# Side-chain requirements for a minibinder against an SseB N-terminal domain protein

A binder at this site must satisfy the exposed backbone of a strand and cover the nonpolar surface beside it, while accommodating a rim of charged side chains. The target is an SseB protein N-terminal domain-containing protein from Microbacteriaceae, and the binder has 91 residues. All structures are models, and every statement about binding is a prediction from a computed interface score, not a measurement.

Target sequence: MPSLPEHFQPSKADSAGQSWSGRSFGDNPFRGDDGTAPAQFVAAMRRFRAREVGPDAVVDALRQARVLIPLVAKLGEADVNAQGVTVDKSADLSIVTVAGPDGRTVLPVFTSAEAMRGWNPKARPVPALMQRAAISAAAEGSDLIVVDPTSETEFVVRRPAVWAIAQEQGWVAPWVNPVVTGELSRVMAELEEVLGIDLVPGDPEARLAGPELRVVLHVGGDAGREELAELSRRASELLQGSEAFRTEVDSLGISFARASAAASSDAENRRRDSKRSWWRR

Starting binder: MIEEIREILRWSPDDDGKVEVELEFDLDDSDEEEQRKAFSRAIELALELFLENFDDDDDEFFNIYIDWYIRRDDDGKEYFVFRIILEPVEE

The predicted pose of the binder on its target:
Amino acid sequence: MPSLPEHFQPSKADSAGQSWSGRSFGDNPFRGDDGTAPAQFVAAMRRFRAREVGPDAVVDALRQARVLIPLVAKLGEADVNAQGVTVDKSADLSIVTVAGPDGRTVLPVFTSAEAMRGWNPKARPVPALMQRAAISAAAEGSDLIVVDPTSETEFVVRRPAVWAIAQEQGWVAPWVNPVVTGELSRVMAELEEVLGIDLVPGDPEARLAGPELRVVLHVGGDAGREELAELSRRASELLQGSEAFRTEVDSLGISFARASAAASSDAENRRRDSKRSWWRR
Amino acid sequence: MIEEIREILRWSPDDDGKVEVELEFDLDDSDEEEQRKAFSRAIELALELFLENFDDDDDEFFNIYIDWYIRRDDDGKEYFVFRIILEPVEE
């Protein structure tokens, strides 16, 4: 398993130099906003952490939610303006980003003013609909949004879900997405060595601690390392060649399980500690 | 195309045997066949390096992680990026 990310802290944040068009968001559907987290998000996250629902329920709760965008003053010589032009004007505020474990840029958003203050008390909260944040992330080439970084409601929205939110479409997790399962079935039919597959979440807590999707290839009990390497190469090549798969999956892990003696395979599957075991073939 | 592949070989008492290779393609200037050939060579190289430096126990599995994304440069030009990571499985 890849290690958990150790980032999202404000000391790892960088001003991307990207200005936020604050005036398009400073007017008004948010008058009377008390800065608390949207109730539907809180409920979905509690159930998600309890393993009662998948990440698609959390993303669905976020689609129409108000979030808070953190803006900071741009660094530079202009802490002091020679002409008295204040650096607190909207032109001097920029979107904060943080680095992900793969060097990818992550846009932090917050569901509550309290969560943002706990993360960085110098950031100014700007309310926006989550869709608007997703559009901004997509337009600037950001692949990932982290909701409430460093809090109990921390949740990473990956590229396919960011794009779905931006386009006002629903999103489903890749292990139940028929485009993904269809492409995997097509690919695996070409690989005689594969006796079965399981699709499991690679990052079950949505904290960017692993690949979005993990595909477990069931192989014969006598398959050696060279045979597994060749199988891995062929599977990877076929999936890389599938634009549909790449569109619907942010990142992929390939793992193996022995299918020697059915009892051994069943015992190995139970060690995965997942209520999602019905994803197995 | 091989000259843009970077090898990460850890040398320390705490080295975990991980191999990481990254490919970047100009989205407008490369065709799909060229991308496939380069990907095939890169994963082949990553596997060769991993197996040479990995413990010789035939029973050990390994994991492959593959990321893909589009990167934009300052001029707005787009690139496909693939990252391939191989690491041993810890039990």

Each variant is compared with the baseline, the best design up to that point. Mutated positions always belong to the binder.

## The pairing strand and its surroundings

The first variant changes F to E at position 61, a loop site whose ring lies against target L228, F256, A257 and R258. The mutation is predicted to weaken binding and is dropped. E61 only grazes R258, the pose shifts, and binder N63 loses its hydrogen bond to target S255. A carboxylate probably cannot replace a ring on this largely nonpolar patch, even with an arginine nearby.

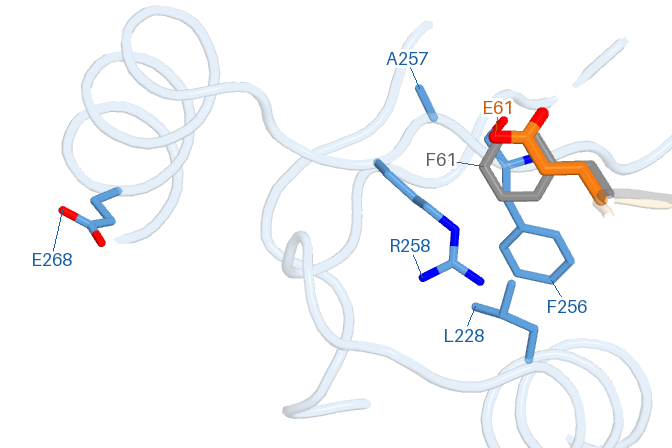
F to E at position 61 near target L228, F256, A257 and R258, with the old side chain gray, the new one orange and target residues blue. These views use one predicted model apiece and draw its polar contacts as dashes; the text counts only contacts that most of the models share.

Binder I66, in the third strand, touches target S236 and pairs its backbone with L252. With I to V at position 66, the design is inferior by the score, so isoleucine stays. Backbone pairing survives, but the S236 contact disappears, as does that between binder W68 and target L252. The shorter side chain may leave this region underfilled.

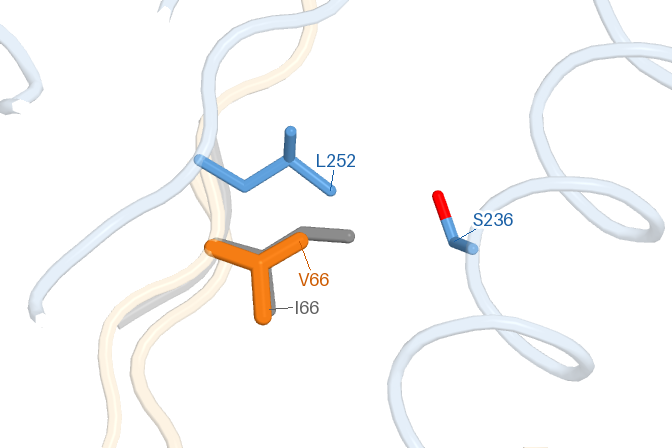
I to V at position 66, with target S236 and L252.

On the binder's second helix, F to Q at position 39 replaces a ring resting on target S236, E237 and Q240. This is expected to reduce affinity and is not kept. Glutamine merely brushes Q240, suggesting that a broad nonpolar face covers this helix better than a flexible amide, although the target residues are polar.

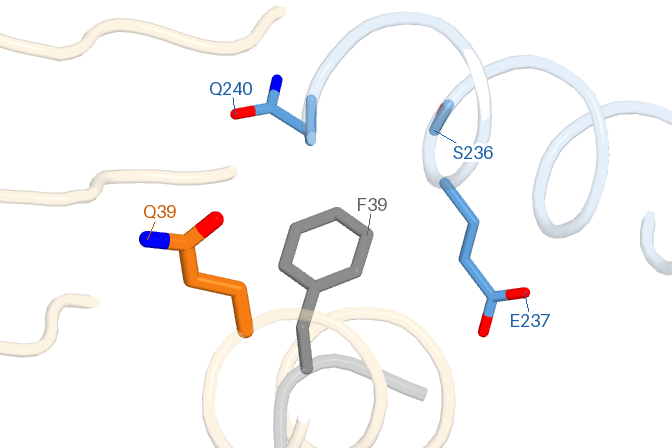
F to Q at position 39, with target S236, E237 and Q240.

Next comes Y to N at position 65, where the strand's tyrosine contacts target P211 and G253. The variant is predicted to strengthen binding and becomes the baseline. N65 retains the P211 contact and hydrogen-bonds to target R214, while binder E60 gains a salt bridge to target R258. A compact hydrogen-bond acceptor plausibly suits the neighboring arginine. The backbone hydrogen bond from binder L51 to target R225 is lost, as in every preceding variant, so that loss does not distinguish the outcomes.

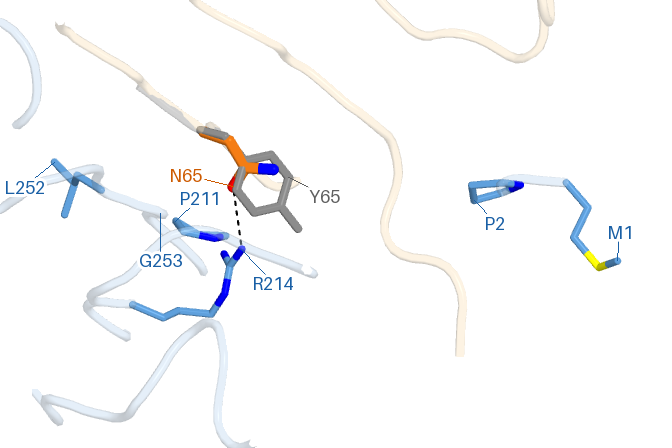
Y to N at position 65, with target P211, R214 and G253.

I to V at position 64 shortens a residue that touches target S232 and pairs with the backbone of I254. Predicted affinity is essentially unchanged, and the baseline stands. Valine preserves the pairing without the S232 contact, which therefore seems dispensable.

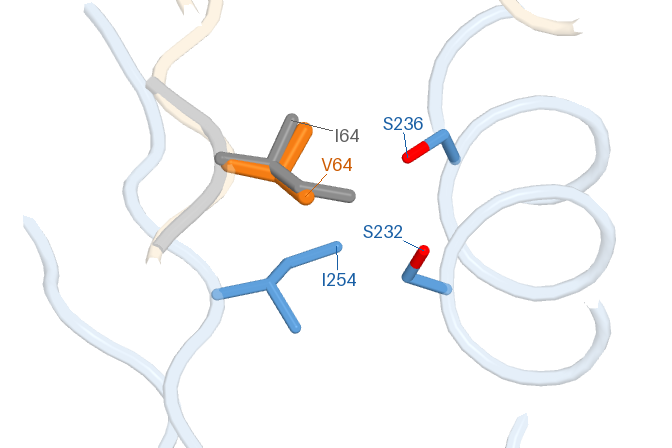
I to V at position 64, with target S232, S236 and I254.

## Loop, strand and helix contacts along the target helix

One variant combines L to A at position 27 with D to K at position 59, both loop sites without a persistent target contact. The pair is comparable by the score and is not adopted. A27 makes no steady contact, while K59 forms a backbone hydrogen bond with target R225 that brings no evident net gain.

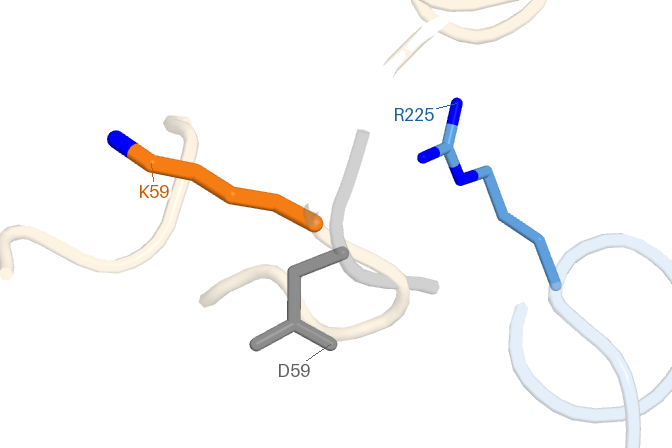
D to K at position 59, with target R225.

F to L at position 62 is then paired with I to V at position 64. Binder F62 lies against target L228, A229, S232 and F256, and I64 against S232. Little change in binding is predicted, and neither mutation is retained. L62 contacts the target only lightly, and V64 again keeps its backbone pairing. The contacts do not explain why this thinner packing is tolerated.

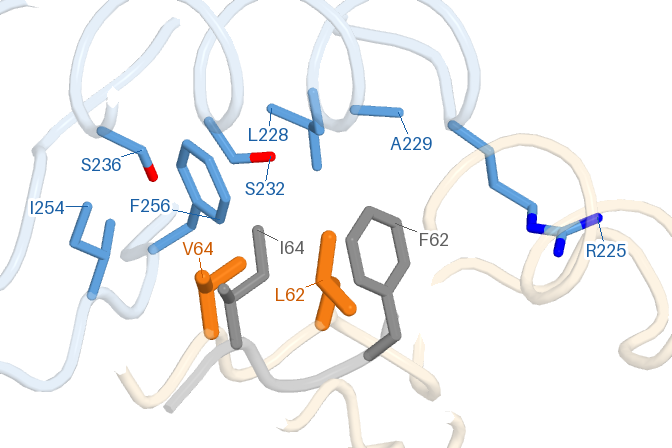
F to L at position 62 and I to V at position 64, with target L228, A229, S232, I254 and F256.

Binder R36, on the second helix, only skims target Q240 and G241. R to N at position 36 is expected to leave affinity about the same, and the baseline holds. Asparagine is equally marginal there. The salt bridge from binder E60 to target R258 also disappears, suggesting that it contributes little.

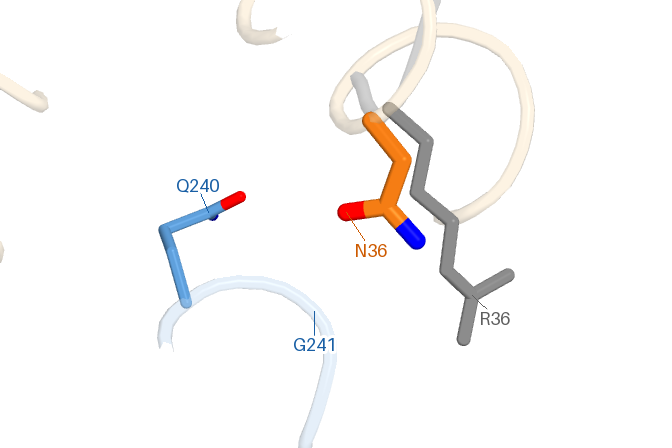
R to N at position 36, with target Q240 and G241.

I to Y at position 64 puts an aromatic ring where isoleucine meets target S232. This variant is far inferior by the score and is discarded. Tyrosine keeps the backbone pairing, contacts target S236 and I254, and hydrogen-bonds to S236, while binder F54 loses its packing against target R225. Since valine is tolerated, the ring is probably too bulky for this space, whatever contacts it adds.

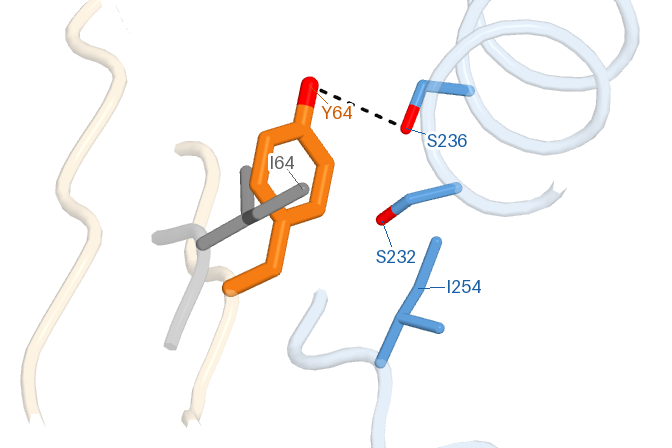
I to Y at position 64, with target S232, S236 and I254.

## The binder helix and the interface rim

I to L at position 43 accompanies P to Y at position 88. The helical I43 leans on target R233, whereas P88, in the fourth strand, has no stable target contact. The result is level by the score and is not carried forward. Leucine maintains the R233 contact and Y88 gains none, so either aliphatic isomer appears adequate at 43.

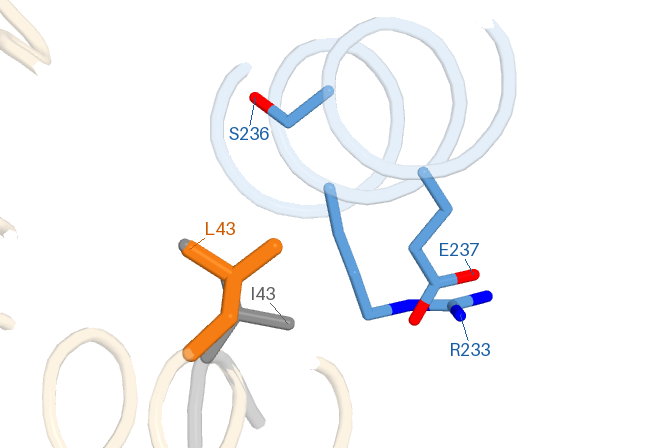
I to L at position 43, with target R233, S236 and E237.

Binder F54 lies along target R225 and forms a backbone hydrogen bond with it, while binder R83 makes a salt bridge to target D102. Together, F to T at position 54 and R to N at position 83 leave predicted binding much as before, and both are set aside. T54 hydrogen-bonds to R225, and N83 loses steady contact with the target. Neither the ring nor the salt bridge seems essential, though opposing effects could cancel.

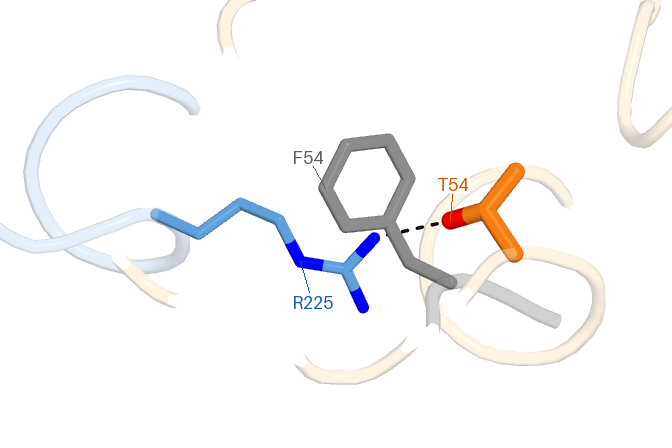
F to T at position 54, with target R225.

R to F at position 36 is combined with E to P at position 90. The arginine only grazes target Q240 and G241, and the loop glutamate has no lasting contact. The pair is expected to enhance affinity, and both mutations enter the baseline. F36 settles against target E237, Q240 and G241, while P90 remains unengaged. Binder E32 gains a salt bridge to target R246, and binder L51 and W68 reach target E226 and Q240, respectively. The ring may cover the helix end better than arginine or asparagine, but neither mutation is tested alone.

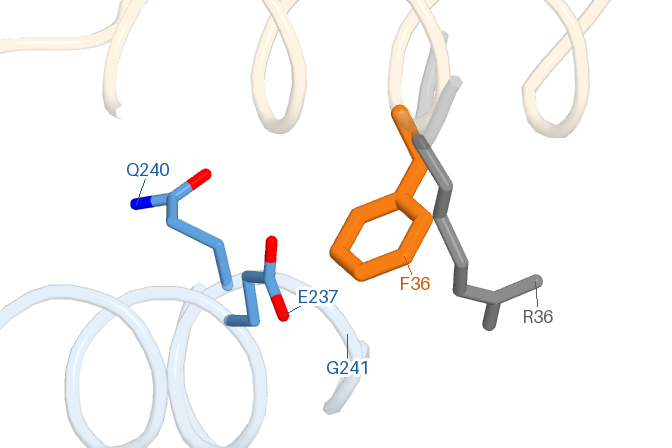
R to F at position 36, with target E237, Q240 and G241.

E to D at position 91 alters the terminal residue, which has no consistent target contact. Predicted affinity hardly moves, and the baseline is kept. Aspartate likewise finds no partner, which probably explains the result.

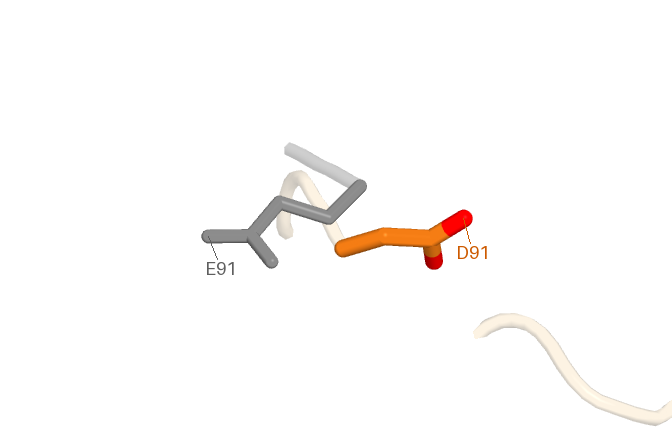
E to D at position 91, with no target residue close enough to be drawn.

E to G at position 60 removes a loop side chain from a residue that now just brushes target R225. Binding is predicted to be similar, so glutamate remains. G60 lightly touches target R225 and L228, consistent with a minor role for this side chain.

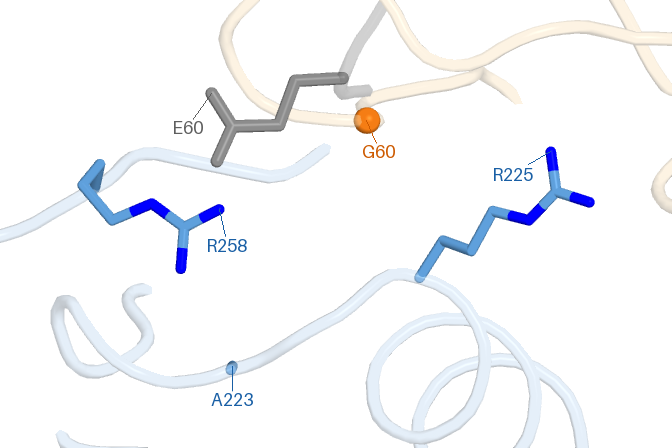
E to G at position 60, with target A223, R225 and R258.

## Requirements of the site

The best design carries Y to N at position 65, R to F at position 36 and E to P at position 90. It is far superior to the start by the score, and its interface is modeled with confidence.

Final binder: MIEEIREILRWSPDDDGKVEVELEFDLDDSDEEEQFKAFSRAIELALELFLENFDDDDDEFFNINIDWYIRRDDDGKEYFVFRIILEPVPE

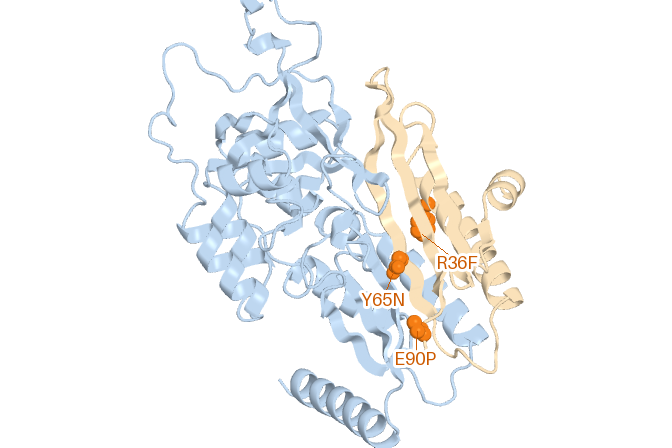
The final complex, with the target pale blue, the binder pale orange and side chains that differ from the start as orange spheres.

The predictions favor a binder strand whose positions 64 and 66 pair with the backbone of target I254 and L252. They prefer isoleucine or valine at 64, isoleucine at 66, and a small polar residue at 65 facing target R214. Phenylalanine is favored at binder 61, over target L228 and F256, and at binder 39 and probably 36, along the target helix around E237 and Q240. Binder W68 makes extensive contact around target F245 and L252, but its importance is untested.

Binder positions 43, 54, 60, 62, 83 and 91 appear more permissive. The changes to avoid, by these predictions, are a charged or polar replacement for the rings at 61 and 39, a shorter side chain at 66, and above all a bulky aromatic at 64.